Student: A tryptophan stands out on a helix of this target, a Suppressor of forked domain-containing protein from Rhabditida.

Its sequence is: MAGSSILTPERRIELNPFDIDAWNLILRESQARPIDQARNFYEKLVTQFPNAGRYWKAYIEHELRGKNFENVENVG

The starting minibinder, 89 residues long, is: DLEDLLRLARRFRRFALRKVKNGKLRRQVIKIFRRLRKKIARARAKHPHDPEALSAEVRRLIRQAADKVFDIIDEDEEEQEEEAARRSQ

Here is the predicted structure of the unmutated complex.
């Protein structure tokens, strides 16, 4: 099965949980999705790096995103 | 949804108090979360039968508190960097 020489970021963190570059790639993708689709990743991220303030900031800001009076039903 | 928001706030408080080293700044963090708890209690009294309105208000309140706490975290880190620089000289 080809592909072992080019790994997805998701596979990279399975093989090495301290592969920061892979975590950051997934974070970038996750930030473009609704919180319902990103929450499980954020939980993994802050569990793996509990003292990383920037990861907590990304999580909190995405969970609490209130852009204007026209909030989408991502939380409802 | 409201319970998830409250759980998130509790975990964030724990992180913030672990992260901030300066004692005065830590007391400011504690005060922010104490005020947040009071504001949430008032929001619950205002919206006893409207869970969507309550959740929206609580989300806004937590966001405002979080912005202040992140400013404090940045200030604490800056103070620690300045202190370290003074010691190396």
């Amino acid at each position: 099965m080809a592909g072992s020489s080019i790994l997805t970021p998701e596979r990279r963190i399975e093989l090495n949980p301290f592969d920061i570059d892979a975590w950051n790639l997934i974070l970038r993708e996750s930030q473009a999705r609704p919180i319902d689709q990103a929450r499980n990743f954020y939980e993994k991220l802050v569990t793996q790096f509990p003292n990383a303030g920037r990861y907590w900031k990304a999580y909190i800001e995405h969970e609490l995103r209130g852009k204007n009076f026209e909030n989408v039903e991502n939380v409802g | 949804d409201l319970e998830d928001l409250l759980r998130l706030a509790r975990r964030f408080r724990r992180f913030a108090l672990r992260k901030v080293k300066n004692g005065k700044l830590r007391r400011q963090v504690i005060k922010i979360f104490r005020r947040l708890r009071k504001k949430i209690a008032r929001a619950r009294a205002k919206h006893p039968h409207d869970p969507e309105a309550l959740s929206a208000e609580v989300r806004r309140l937590i966001r405002q508190a979080a912005d202040k706490v992140f400013d404090i975290i940045d200030e604490d880190e800056e103070e620690q960097e300045e202190e370290a620089a003074r010691r190396s000289q």

How do they meet?

Tutor: That tryptophan, Trp56, lines up with the target's Ile60 and Leu64. The binder's first helix lays Leu8, Arg11, Phe12 and Phe15 around Trp56 and Ile60, while its third brings Arg59, Ile62 and Arg63 to Leu64, and Phe70 to Lys57 and Ile60. All structures and binding effects here are computed predictions, not measurements.

Student: What does Ala66Tyr/Phe70Lys do in the binder's third helix?

Tutor: Predicted binding is unchanged. Ala66 only grazes the target's Ile60, whereas tyrosine rests on Ile60 and Glu61 and hydrogen-bonds to the latter. Lys70 gives up Phe70's packing, just brushing Lys57. Elsewhere, binder Asp4 pairs with target Arg39. Gains and losses may cancel, and the starting design remains the current lead.

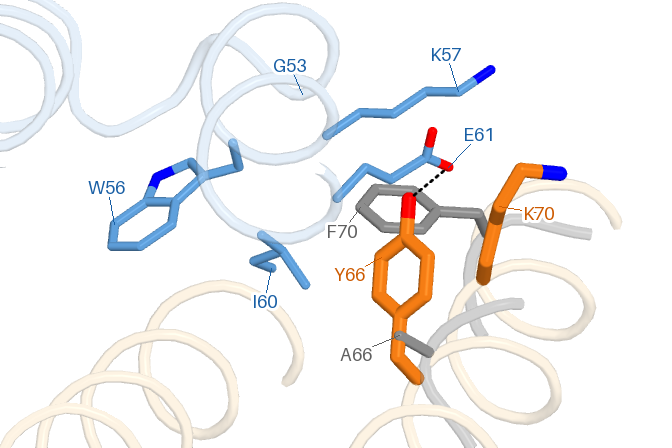
Ala66Tyr/Phe70Lys near target Lys57, Ile60 and Glu61, with old side chains gray, new ones orange and target residues blue. These views use one predicted model apiece and draw its polar contacts as dashes; the text follows the consensus of the predictions, so the two can differ.

Student: And Arg63Lys, on the same helix?

Tutor: It is predicted to be tolerated, but is not kept. Both side chains are long and positive, and both lie against the target's Leu64.

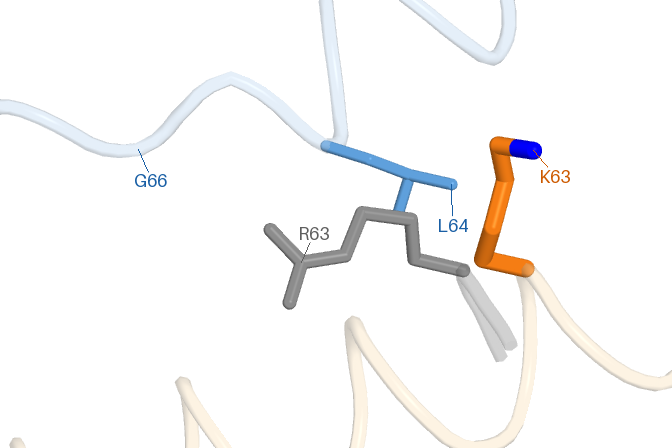
Arg63Lys with target Leu64 and Gly66.

Student: What about Arg11Phe, in the first helix?

Tutor: Predicted binding stays level, so Arg11 remains. Phenylalanine keeps arginine's packing on the target's Trp56 but loses its salt bridge to Glu43. That bridge seems dispensable, though new contacts from binder Asp4 to Arg39 and Ala66 to Ile60 may compensate.

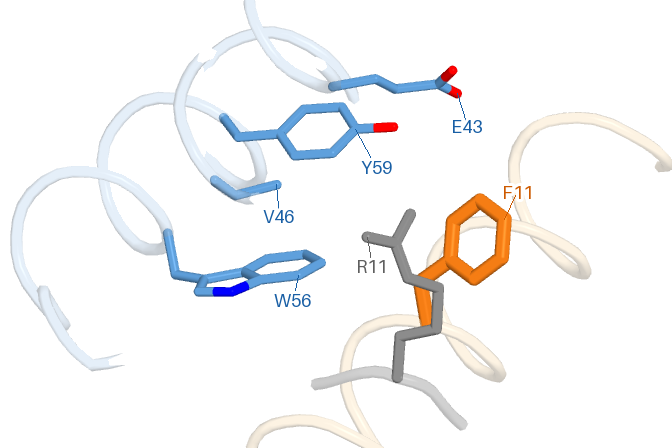
Arg11Phe with target Glu43, Trp56 and Tyr59.

Student: How does Phe70Val fare?

Tutor: It is predicted to weaken binding and is dropped. Phe70 covers the target's Lys57 and Ile60, and valine may be too short to do so. This candidate's placement is too uncertain to confirm that.

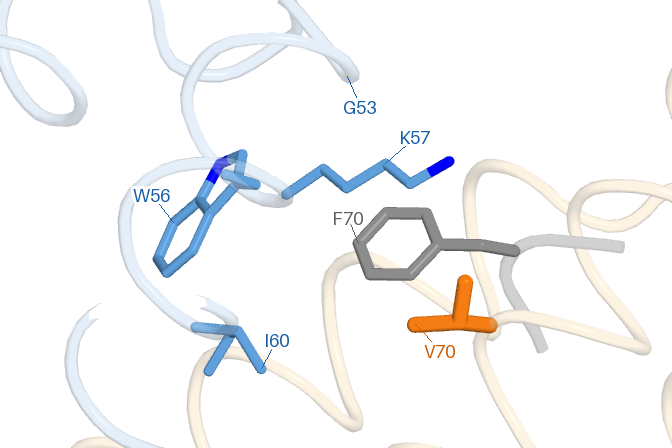
Phe70Val with target Trp56, Lys57 and Ile60.

Student: Arg7Ala, in the first helix?

Tutor: Predicted binding is unchanged. Neither residue touches the target consistently here, and the current lead keeps Arg7.

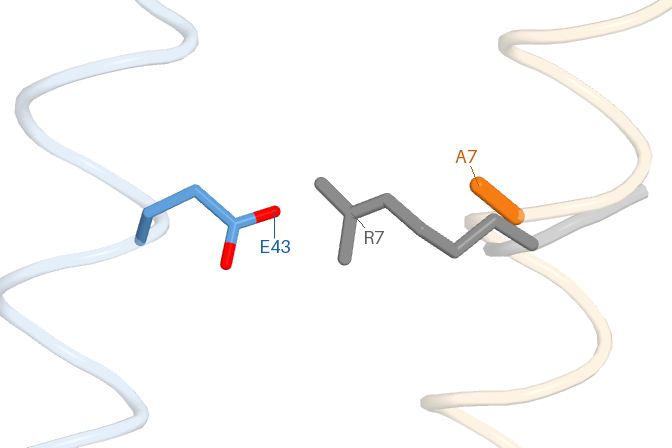
Arg7Ala with target Glu43.

Student: What comes of Asp4Pro/Phe15Tyr, both in that helix?

Tutor: Predicted binding is improved, making this candidate the current lead. Asp4 has no stable contact, while proline, which suits the start of a helix, settles against the target's Arg39. Tyr15 retains the ring's contacts with Asn51 and Trp56 and trades Gly53 for Pro50. Binder Arg63 also gains a salt bridge to Glu61. This comparison cannot divide the credit between the changes.

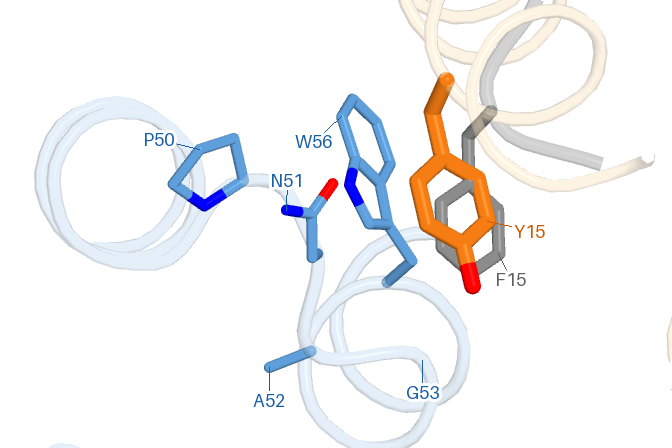
Phe15Tyr with target Pro50, Asn51, Gly53 and Trp56.

Student: And Ala56Arg, in the binder's third helix?

Tutor: The change is predicted to be tolerated. Neither side chain engages the target, and it is not adopted.

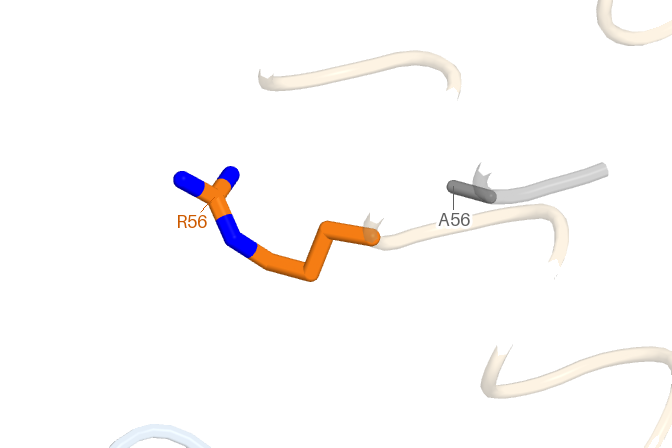
Ala56Arg, with no target residue close enough to show.

Student: What about Arg18Glu/Arg63Tyr, spanning the first and third helices?

Tutor: Predicted binding is reduced, so both arginines stay. Position 18 shifts from a faint touch on the target's Pro50 to one on Asn51. Tyr63 still meets Leu64 but cannot form the salt bridge to Glu61. That loss is a plausible cost, despite a new hydrogen bond from binder Tyr15 to Gly53's backbone, but the charge reversal at 18 could also matter.

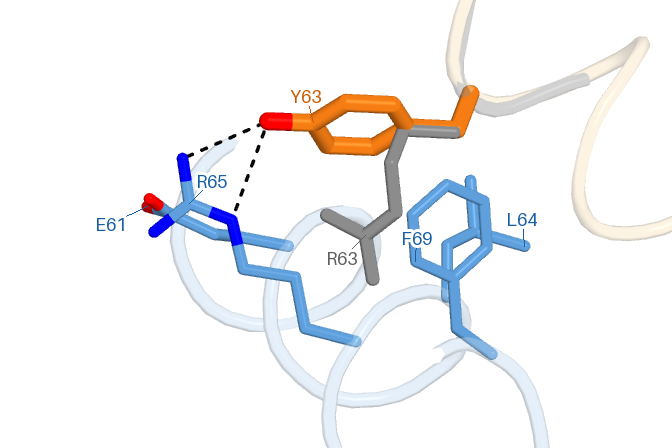
Arg63Tyr with target Glu61 and Leu64, the old binder overlaid on the new pose.

Student: And Arg11Tyr/Arg18Gln?

Tutor: This pair is predicted to be damaging and is set aside. Tyr11 leans on the target's Glu43 and Trp56 without arginine's salt bridge, and Gln18 loses the light contact with Pro50. Since phenylalanine is tolerated at 11, suspicion falls on losing Arg18, though neither change is isolated.

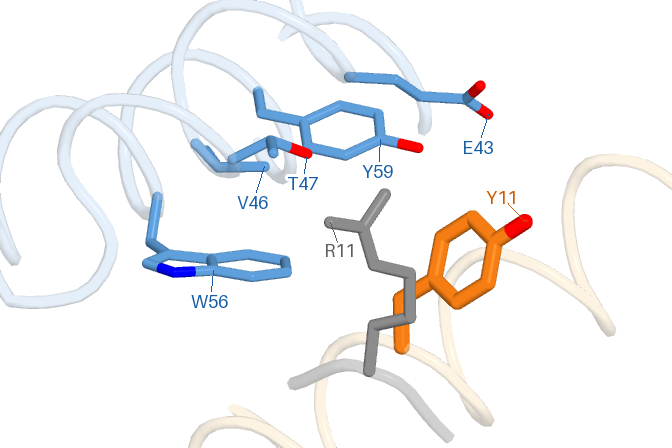
Arg11Tyr with target Glu43, Trp56 and Tyr59.

Student: What does His47Trp do, in a binder loop?

Tutor: It leaves predicted binding unchanged. Neither ring makes lasting contact with the target, and His47 stays.

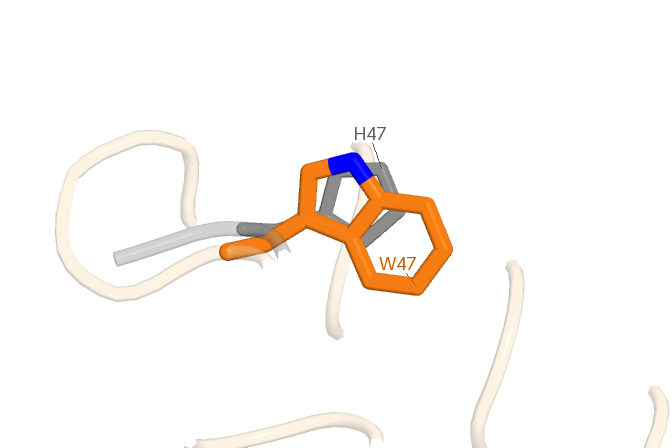
His47Trp, with no target residue nearby to draw.

Student: Back in the third helix, what about Arg59Val?

Tutor: It is predicted to weaken binding, so it is discarded. Valine keeps arginine's contact with the target's Leu64 and adds Lys67, which binder Leu5 also reaches, but Pro4 leaves Arg39. The short, branched side chain may shift how the binder sits.

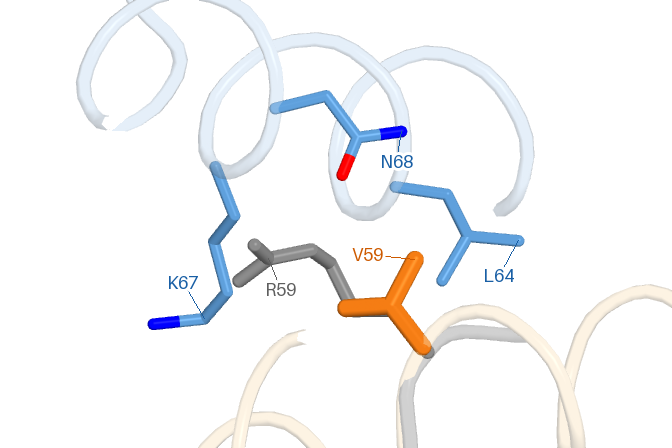
Arg59Val with target Leu64 and Lys67, the old binder overlaid on the new pose.

Student: How about Leu8Trp/Phe70Ser?

Tutor: Predicted binding is sharply reduced, and the current lead stands. In that design, Leu8 fits against the target's Tyr59, Ile60 and Glu63, and Phe70 against Trp56, Lys57 and Ile60. Tryptophan may crowd the first patch while serine uncovers the second, but with no reliable placement for this candidate, both ideas remain guesses.

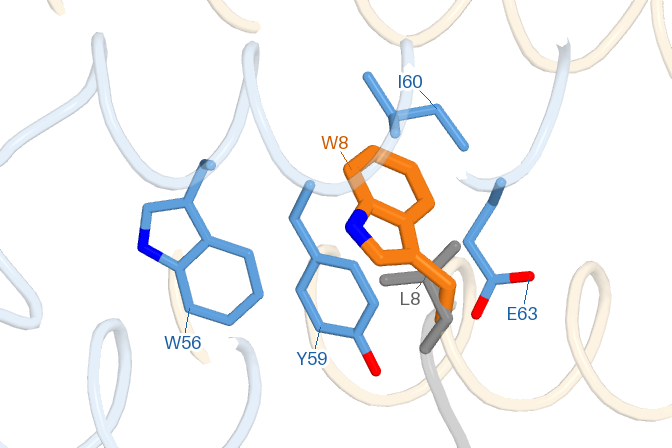
Leu8Trp with target Trp56, Tyr59, Ile60 and Glu63.

Student: And Arg59Glu?

Tutor: It is predicted to be damaging and is not kept. Where arginine packs against the target's Leu64, glutamate only skims Leu64 and Lys67. Binder Ile62 also loses Leu64, and Arg63 its bridge to Glu61. Taken with valine, this suggests that arginine's length or charge helps seat the third helix.

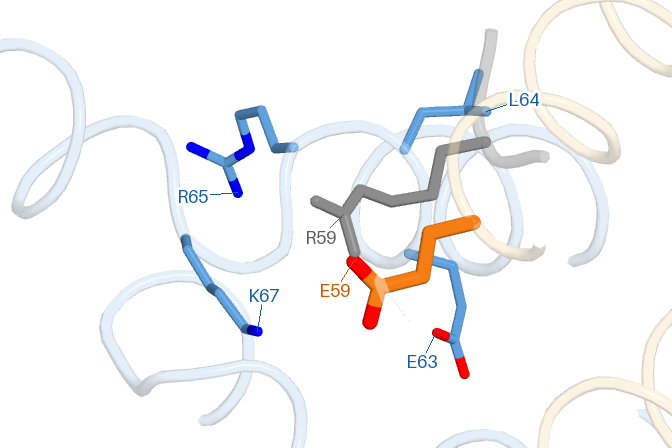
Arg59Glu with target Glu63, Leu64 and Lys67.

Student: What happens with Leu8Val?

Tutor: Predicted binding is improved, and this becomes the current lead. Valine keeps the target's Tyr59 and Glu63 but lets go of Ile60. A smaller hydrophobic side chain may fit more comfortably, though the contacts alone do not explain the gain.

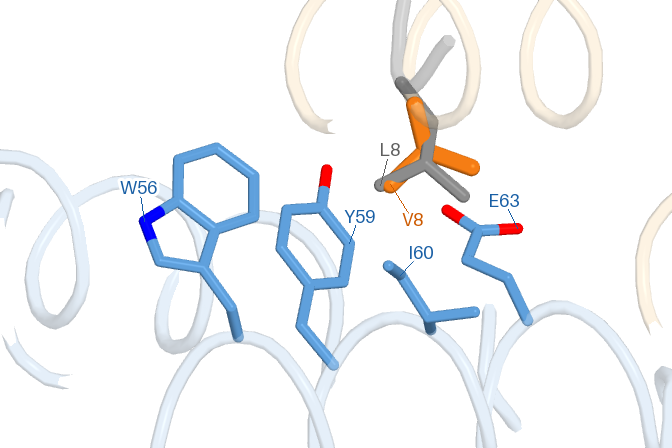
Leu8Val with target Tyr59, Ile60 and Glu63.

Student: Arg26Lys, in the second helix?

Tutor: Predicted binding holds steady, and Arg26 stays. Neither residue has a regular target partner. Elsewhere, binder Arg59 reaches Gly66 and Arg7 moves away from the target's similarly charged Arg39, without evident benefit.

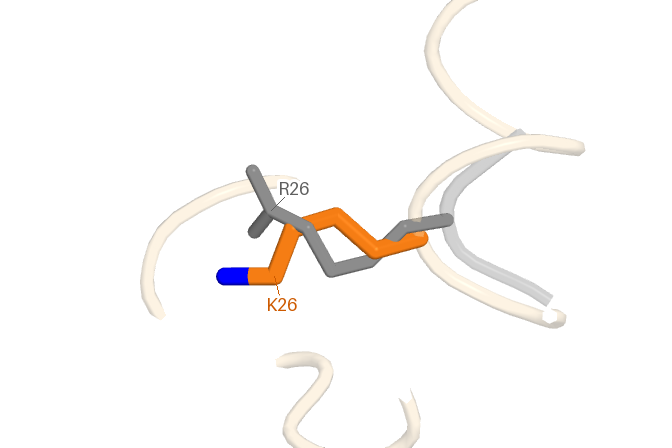
Arg26Lys, with no target residue within drawing range.

Student: What if position 15 reverts, with Tyr15Phe?

Tutor: That is predicted to be tolerated, though Tyr15 is retained. Both rings sit on the target's Asn51 and Trp56, and phenylalanine replaces the hydrogen bond to Gly53's backbone with packing. The hydroxyl thus seems optional, hinting that Pro4 matters more in the earlier pair.

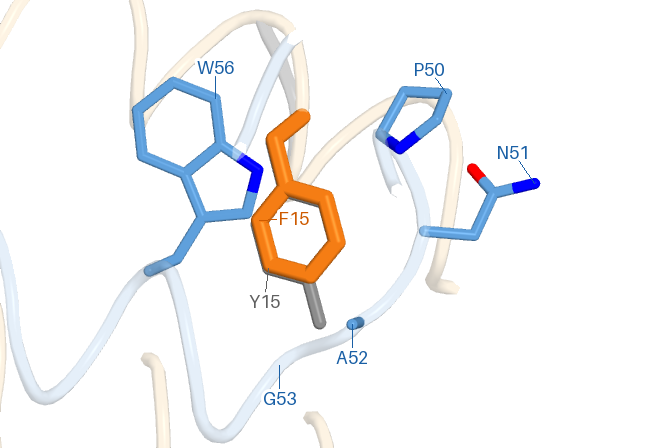
Tyr15Phe with target Asn51, Gly53 and Trp56.

Student: And Arg11Gly?

Tutor: It is predicted to strengthen binding, giving a new current lead. Glycine loses the salt bridge to the target's Glu43 and scarcely reaches Trp56. However, binder Val8 now contacts Ile60, and Arg7 no longer sits near target Arg39. Glycine usually destabilizes helices, but removing bulk here may let the helix settle closer.

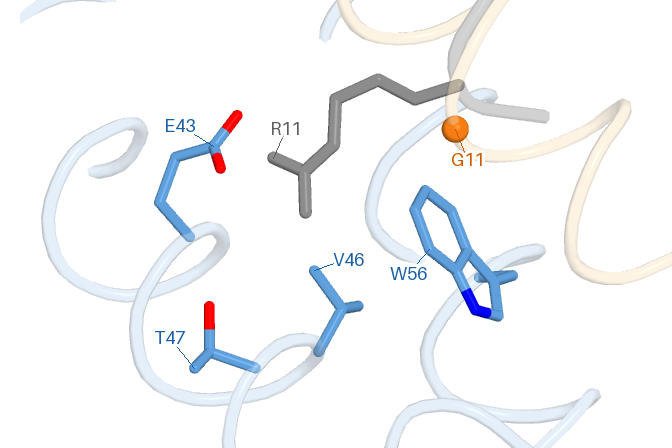
Arg11Gly with target Glu43, Val46 and Trp56.

Student: Which design is best overall?

Tutor: That one, carrying Asp4Pro/Leu8Val/Arg11Gly/Phe15Tyr. Its predicted binding is greatly improved over the start, and its interface is modelled with confidence.

Its sequence is: DLEPLLRVARGFRRYALRKVKNGKLRRQVIKIFRRLRKKIARARAKHPHDPEALSAEVRRLIRQAADKVFDIIDEDEEEQEEEAARRSQ

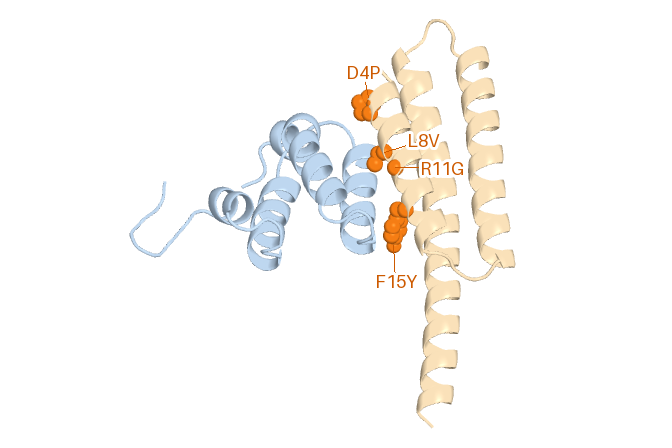
The final complex, target pale blue and binder pale orange, with side chains that differ from the start as orange spheres.

Student: So what does this target want from a binder?

Tutor: The predictions favor compact residues along the first helix: proline at binder position 4 against the target's Arg39, valine at 8 against Tyr59, Ile60 and Glu63, and glycine at 11 beside Trp56. Aromatic rings accompany them, with Phe12 on Trp56 and Ile60, and tyrosine or phenylalanine at 15 on Asn51, Gly53 and Trp56. In the final model, binder Arg7 takes over the salt bridge to Glu43, and Arg18 hydrogen-bonds to Asn51 and the backbone of Pro50.

On the third helix, they favor surrounding the target's Leu64 with Arg59, Ile62 and a long positive residue at 63, and keeping Phe70 against Lys57, although lysine at 70 is tolerated alongside Tyr66. They argue against valine or glutamate at 59, valine at 70, and tryptophan at 8 combined with serine at 70. Replacing Arg18 also looks risky, though that evidence comes only from paired changes. The changes at binder positions 26, 47 and 56, away from the interface, offer no predicted gain.